# Antibody mutations against a putative restriction endonuclease domain

A phenylalanine on a helix, met by both antibody chains, marks this site on a putative restriction endonuclease domain-containing protein from a candidate division KSB1 bacterium. The structures and binding effects described here are computed predictions, presumably reasonable, and none has been measured.

Target: MAPDLAIEILSPSASFDKVMEKVEEYLPAGVKIVWLIISSTREVLACKPEGKHSVRDVLTAPELLPGFALPVQDIFAGVEAAPVSQ

Starting Fv: VH: EVQLVESGGGLVKPGGSLKLSCAASGFTFSDYHMSWVRQSPEKRLEWVATINKRTSSKYYPDSVKGRFTISRDNAKNTLYLQMSSLRSDDTAIYYCTRNLEGTAAFDYWGQGTILTVSS VL: DIVVTQSPKFMSTSAGDRVSITCKARQDIYNFLNWYQQKPGQSPKLLIYRASTRHTGVPDRFTGSGSGTDFTLTISSVQSEDVADYFCQQGLSAPLTFGAGTKLELK

Modelled complex:
């Protein structure tokens, strides 16, 4: 069973063709939502079987994660959640 | 020899609709992403839509999103562009193009079909 | 949107001259810059992709160079058949965007 949500972080050098490749990898496998983190333009491409849109301000997924809201700028702030909190 | 032949252009009033077609030959159509690119009367080129080779994802600039729909029929080797809510600034030559894998370049272009949106 | 800006807009030259056309991106687009030629009355034709690779059948007098934000198309010895408009296009991210074009004429 495919996951409900897939998150892929694309390198800064990932081109438009790479974005298309990744969308076609996840959606046919039955993933309900794909978030492609596009470092080059500092946006998230939110993809579903019915369509996709670019998110530049606040990332949400009310159908899977009610109440979740993540400012896109926080995704690109590096490792602020700094896993080593150390 | 790769050939792309567009058809279906014409004169449409603002708010109207029109569907363009592109007949492809000389290559395995289903192996390629395909696009539409338009050229204004001022000669500016604008990418309009891309459809991946398996027809499951479509990409548009904001200028046409929600008004234009790209589609393909791989059995007929045909690319389409359904246009609605047309505006005068949609007036252009519309080119069918083939995508060169890995580059986001358009390696072959048809002769174009002319859309004029005028009252 | 990643804007790409071409210069010059217009160029008049003599046959046999070396000419260069520049394309500048507002941000790093790595090598995802493509060049097209459009002769009078014709559709655009791909010349150069990924900054420096010639498309099939393109004469070697056409050279692409640059990376990052600054790109150049050079014609080492202009021929009469090179009279055309030239366009750059970035391929890093949607929306895919074109430069405004450079018109090349012979004196």
């Amino acid at each position: 069973m495919a996951p409900d949500l897939a998150i892929e972080i694309l390198s800064p050098s990932a081109s438009f063709d790479k974005v298309m490749e990744k969308v076609e990898e996840y959606l046919p496998a039955g993933v309900k939502i794909v978030w492609l983190i596009i470092s080059s333009t500092r946006e998230v491409l939110a993809c579903k079987p019915e369509g996709k849109h670019s998110v530049r301000d606040v990332l949400t997924a009310p159908e899977l994660l009610p109440g979740f809201a993540l400012p896109v700028q926080d995704i690109f702030a590096g490792v602020e959640a700094a896993p080593v909190s150390q | 020899e790769v050939q792309l032949v567009e058809s279906g252009g014409g004169l449409v009033k603002p708010g109207g609709s029109l569907k363009l077609s592109c007949a492809a030959s000389g290559f395995t159509f289903s192996d390629y992403h395909m696009s539409w690119v338009r050229q204004s009367p001022e000669k500016r080129l604008e990418w309009v839509a891309t459809i991946n080779k398996r027809t499951s994802s479509k990409y548009y600039p904001d200028s046409v999103k929600g008004r234009f729909t790209i589609s393909r029929d791989n059995a007929k080797n045909t690319l389409y562009l359904q246009m609605s809510s047309l505006r005068s600034d949609d007036t252009a030559i519309y080119y069918c193009t083939r995508n060169l894998e890995g580059t986001a370049a358009f390696d072959y272009w048809g002769q174009g079909t002319i859309l004029t949106v005028s009252s | 949107d990643i804007v790409v800006t071409q210069s010059p807009k217009f160029m008049s030259t003599s046959a046999g001259d070396r000419v260069s056309i520049t394309c500048k991106a507002r941000q790093d687009i790595y090598n995802f810059l493509n060049w097209y030629q459009q002769k009078p009355g014709q559709s655009p034709k791909l010349l150069i992709y990924r900054a420096s690779t010639r498309h099939t059948g393109v004469p070697d007098r056409f050279t692409g160079s640059g990376s990052g934000t600054d790109f150049t198309l050079t014609i080492s010895s202009v021929q009469s058949e090179d009279v055309a408009d030239y366009f750059c296009q970035q391929g890093l991210s949607a929306p895919l965007t074109f430069g405004a074009g450079t018109k090349l004429e012979l004196k």

Numbering runs sequentially along each chain. Initially, the target's F16 lies against heavy-chain T50, Y59 and A104 and the light-chain CDR-L3 loop. Farther along the helix, target E24 meets CDR-H2, while CDR-L1 covers the target's P12–S15 loop. Each variant is built on and compared with the template, the best design so far.

## Heavy-chain A104T, light-chain L92K

This variant scores far below the template and has no reliable placement. Heavy-chain A104 and light-chain L92 originally flank target F16, making backbone hydrogen bonds to target D17 and F16 respectively. Branched threonine may crowd the helix, but the two effects cannot be separated.

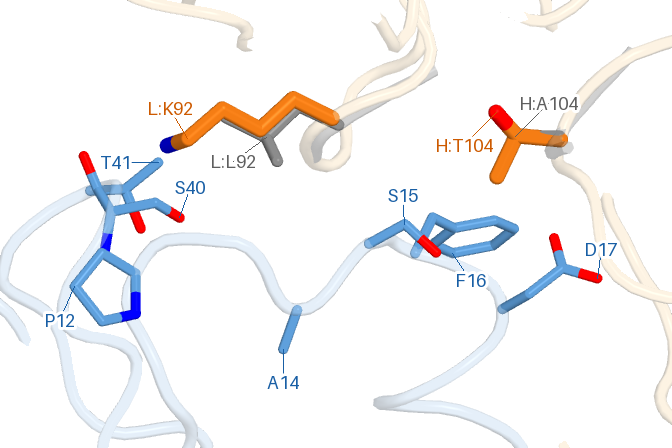
Light-chain L92K and heavy-chain A104T overlaid on the earlier pose near target F16 and D17, with old side chains gray, new ones orange and target residues blue. Here and below, any dashes link polar atoms that lie close in one sampled model; the text goes by what most predictions agree on, which may be fewer bonds.

## Heavy-chain R54A and Y59Q, light-chain Y30F

These mutations are predicted to weaken binding greatly, leaving the pose uncertain. Alanine cannot reproduce R54's salt bridge to target E24, and glutamine lacks the ring that Y59 lays against target F16, M20 and K52. Y30F removes a hydroxyl beside target P12 and S13.

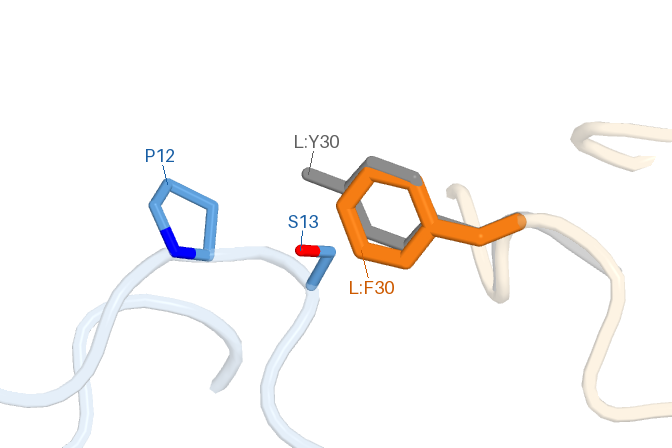
Light-chain Y30F overlaid on the earlier pose beside target P12 and S13.

## Heavy-chain N52G, light-chain F32D

The pair scores above the template and replaces it. N52G gives up a hydrogen bond to target E24, F32D loses most of its contact with target S15, and heavy-chain A104 no longer bonds to target D17. However, the heavy-chain K53 and R54 backbones now bond to E24, and R54 reaches target P28. Glycine may let CDR-H2 settle closer around the glutamate.

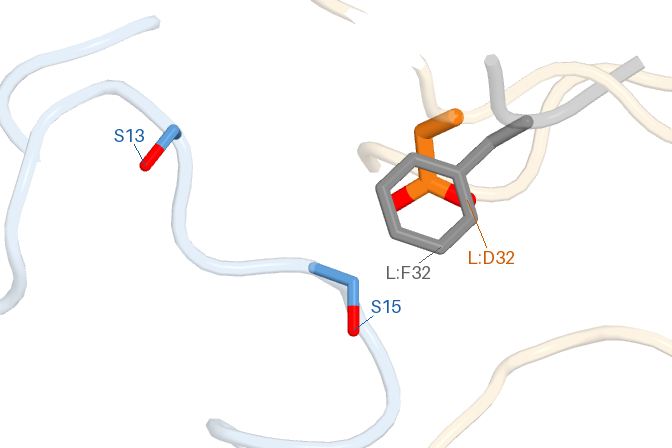
Light-chain F32D near target S13 and S15.

## Heavy-chain G102Q, light-chain Y30R

Binding is predicted to weaken. Glutamine, like the glycine before it, only grazes target D17. Arginine keeps Y30's contact with target S13 but loses P12, a proline that probably suits an aromatic ring better. Heavy-chain T50 also leaves target M20.

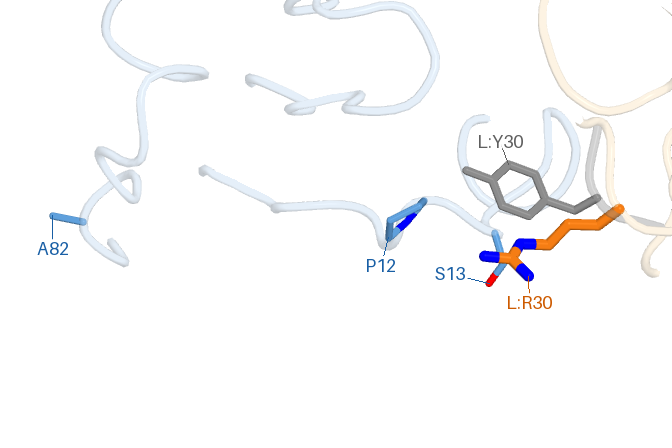
Light-chain Y30R with target P12, S13 and A82.

## Heavy-chain H33Y, G52Y and Y59F

The variant scores far below the template, with no dependable pose. H33Y enlarges a residue resting on target M20, and Y59F removes a hydroxyl from the ring against target F16, M20 and K52. G52Y adds a ring beside target E24, where there may be little room.

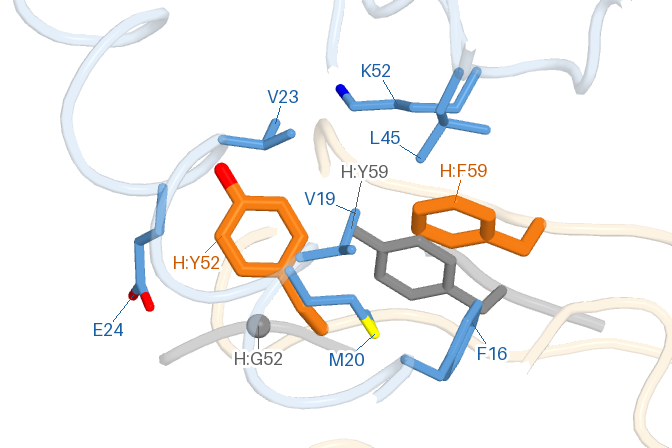
Heavy-chain Y59F and G52Y with target F16, M20, E24 and K52.

## Heavy-chain S56D, light-chain Y30L and G91P

A large loss of binding is predicted. S56 contacts target E24 and P28, whereas aspartate loses both, perhaps repelled by the glutamate. Neighboring heavy-chain S57 also loses its bonds to E24. Y30L gives up target P12, and G91P forfeits a backbone hydrogen bond to target F16.

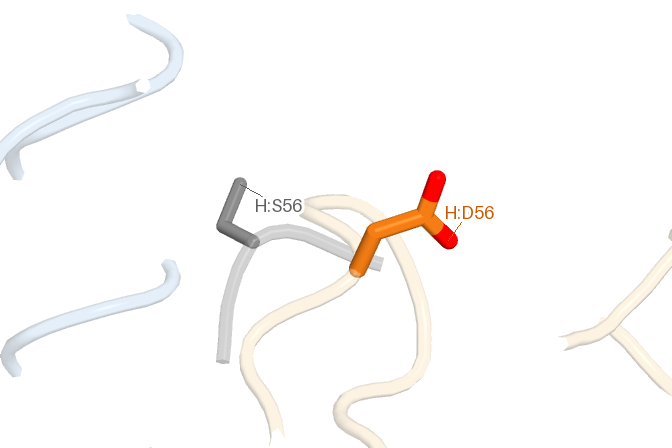
Heavy-chain S56D, with the old binder overlaid on the new pose and no target residue near enough to draw.

## Heavy-chain R54Y, light-chain S93Y

This pair scores far below the template. Y54 still bonds to target E24 through its backbone, but loses arginine's bond to the E24 backbone and its contact with target P28. Y93 reaches target I38, T41 and E43, hydrogen bonding to the last. These additions apparently do not compensate, or are themselves a poor fit.

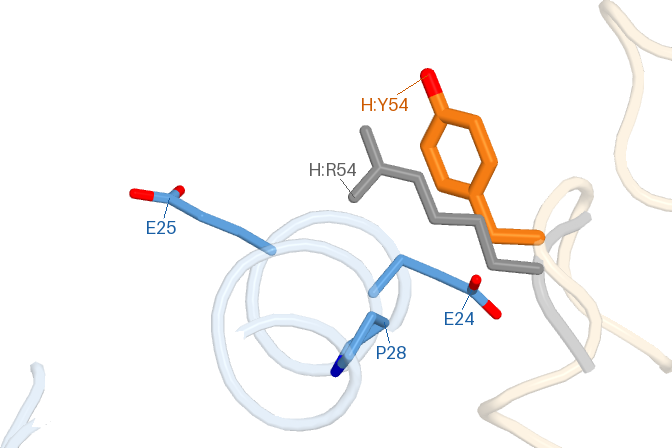
Heavy-chain R54Y with target E24, E25 and P28.

## Heavy-chain K53Y, S57M and T103V

Predicted binding strengthens, and this variant becomes the template. Y53 rests against target E24 in place of lysine's backbone bond. M57 gives up serine's bonds to E24 but extends from target V23 to G51 and K52, a span that plausibly suits a flexible nonpolar chain. Heavy-chain T55 now bonds to E24 and touches target L27, while S56 loses its bond. Position 103 remains marginal to target D17.

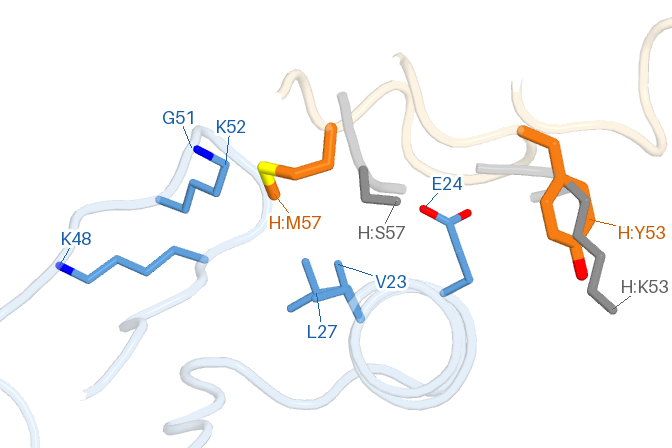
Heavy-chain S57M and K53Y with target V23, E24, G51 and K52.

## Heavy-chain I51F, light-chain L92V

The result scores far below the template. V92 keeps the backbone bond to target F16 but loses leucine's contact with target S13. Position 51 has no stable target contact either way, though a ring there could disturb CDR-H2 from within. The contacts hardly explain so large a drop.

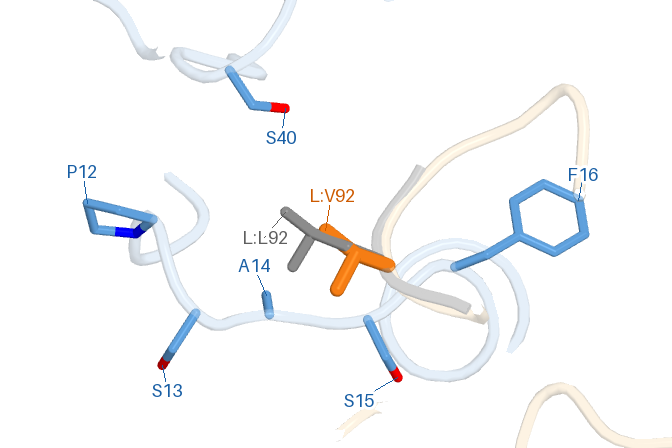
Light-chain L92V beside the target's P12–F16 segment and S40.

## Heavy-chain L100N, light-chain L92N and A94Q

Together these are predicted to weaken binding sharply, and the antibody shifts on the target. N100 loses a faint contact with target D17, and N92 loses target S13 while retaining the F16 backbone bond. Q94 still touches F16, but a larger, polar side chain may fit that ring less well than alanine.

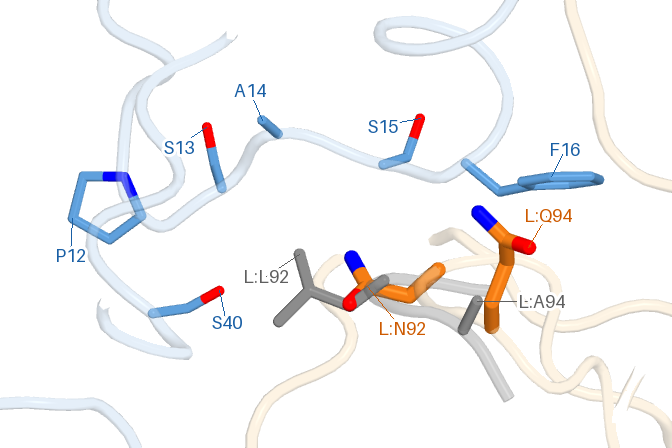
Light-chain L92N and A94Q near target S13, F16 and S40.

## Heavy-chain K58W and A104H

The variant scores far below the template and finds no convincing pose. K58 bonds to target K52 through its backbone, so tryptophan's effect is unclear. Histidine replaces a small alanine against target F16. As with A104T, crowding is a plausible but unisolated cause.

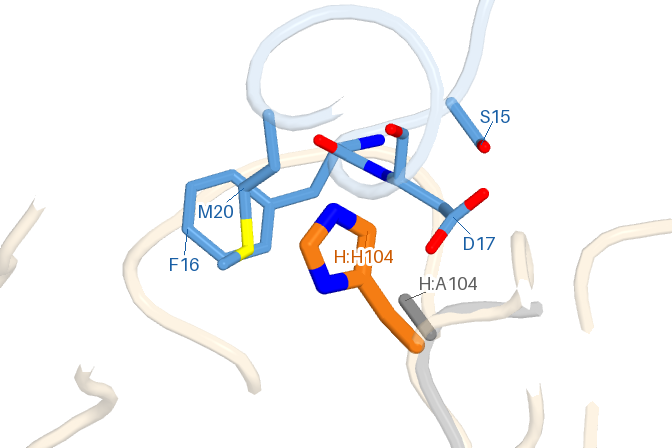
Heavy-chain A104H overlaid on the earlier pose near target F16, D17 and M20.

## Heavy-chain T50A, light-chain L92M and S93F

Predicted binding is essentially unchanged, so the template stays. M92 extends leucine's reach from target S13 to A14 and S15, and F93 rests on target S40 and T41, which serine only brushes. These gains may be offset as A50 withdraws from target M20 and heavy-chain R54 loses its bond to the target E24 backbone.

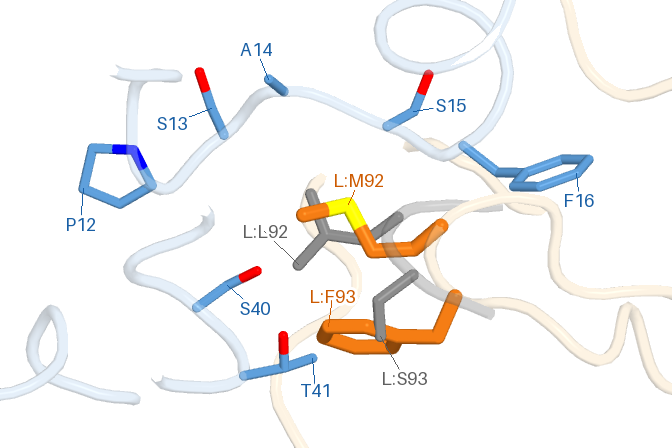
Light-chain L92M and S93F with target S13–F16, S40 and T41.

## Light-chain G91D and L92K

This pair scores above the template and is carried forward. Both positions keep their backbone bonds to target F16. K92 trades contact with target S13 for hydrogen bonds to the target P12 and A14 backbones, whose carbonyls should suit its amine. Light-chain D32 settles against target S15, while heavy-chain T55 and A104 lose target L27 and F16 respectively. L92K fared poorly alongside A104T, so its companion mutation or the intervening changes evidently matter.

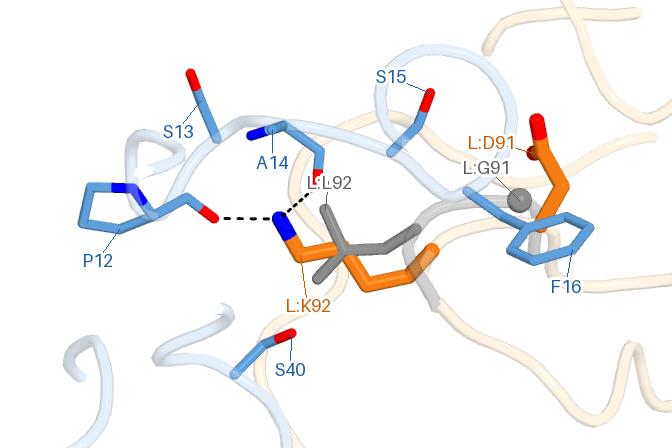
Light-chain L92K and G91D along the target's P12–F16 segment.

## Heavy-chain G52E and R54T, light-chain Y30H

Binding is predicted to weaken greatly, and the pose is unresolved. G52E puts bulk and like charge near target E24. R54T removes the long side chain reaching the E24 backbone and target P28, and Y30H shrinks the ring against target P12 and S13.

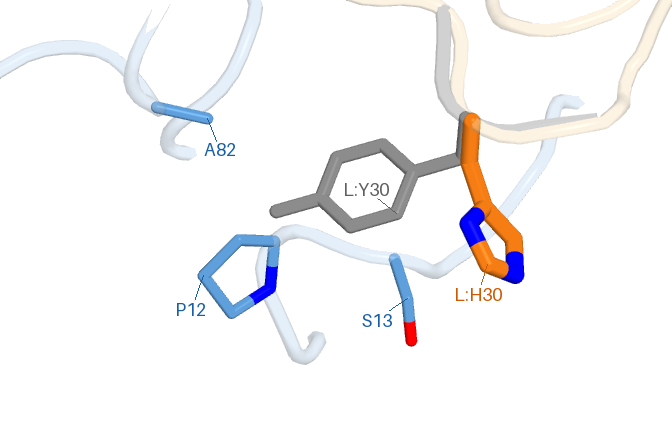
Light-chain Y30H overlaid on the earlier pose near target P12, S13 and A82.

## Light-chain D32S and S93T

The variant scores about level with the template and is not adopted. Serine loosens the contact with target S15, while threonine firms up the one with target T41. Light-chain K92 gains target S13 and heavy-chain T55 regains L27, but heavy-chain T50 loses M20. The exchanges appear to cancel.

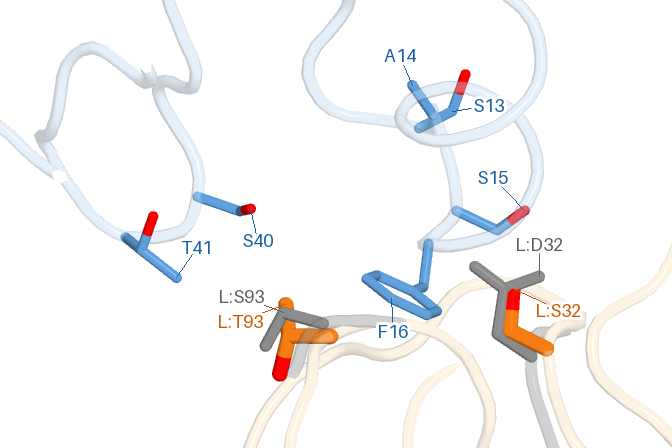
Light-chain S93T and D32S near target S15, S40 and T41.

## Heavy-chain L100K, light-chain N31D

Predicted binding holds steady, and the template is retained. Neither position has a lasting target contact before or after, which probably explains why the new charges matter little.

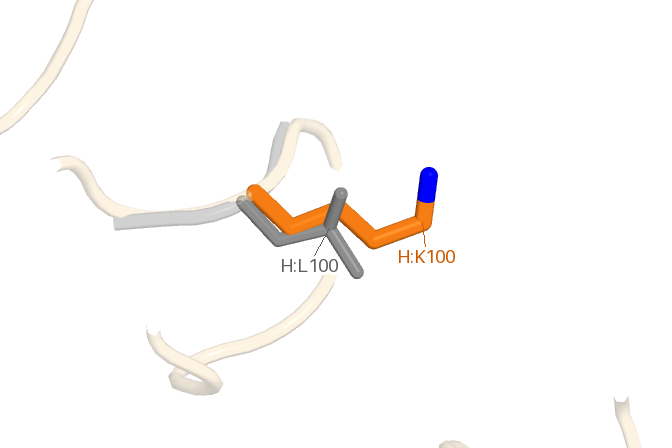
Heavy-chain L100K, with no target residue near enough to draw.

## The best design and what the target favors

The best design carries heavy-chain N52G, K53Y, S57M and T103V with light-chain F32D, G91D and L92K. It scores far above the starting Fv, and its predicted interface is confident.

Final Fv: VH: EVQLVESGGGLVKPGGSLKLSCAASGFTFSDYHMSWVRQSPEKRLEWVATIGYRTSMKYYPDSVKGRFTISRDNAKNTLYLQMSSLRSDDTAIYYCTRNLEGVAAFDYWGQGTILTVSS VL: DIVVTQSPKFMSTSAGDRVSITCKARQDIYNDLNWYQQKPGQSPKLLIYRASTRHTGVPDRFTGSGSGTDFTLTISSVQSEDVADYFCQQDKSAPLTFGAGTKLELK

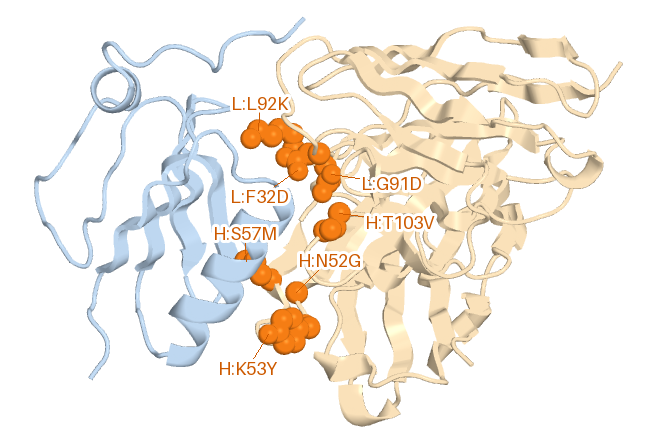
The final complex, with the target pale blue, the binder pale orange and side chains that differ from the start as orange spheres.

Because every variant combines mutations, preferences at single positions remain inferences. Around target F16, the predictions favor backbone bonds from light-chain 91 and 92, nonpolar contact from light-chain A94 and L96, and the ring of heavy-chain Y59. The preceding target loop suits light-chain Y30 against P12 and the long hydrogen-bond donor K92, here paired with D91.

At target E24, they favor a compact CDR-H2 with heavy-chain G52, aromatic Y53, and hydrogen bonds from R54 and T55. Heavy-chain H33 and T50 cover target M20, flexible M57 reaches from target V23 to K52, and the K58 backbone bonds to K52.

The predictions disfavor variants with acidic residues at heavy-chain 52 or 56, added bulk at heavy-chain 52 or 104, proline at light-chain 91, or replacements for heavy-chain R54, heavy-chain Y59 or light-chain Y30. Extra contact near target T41 brings no evident advantage.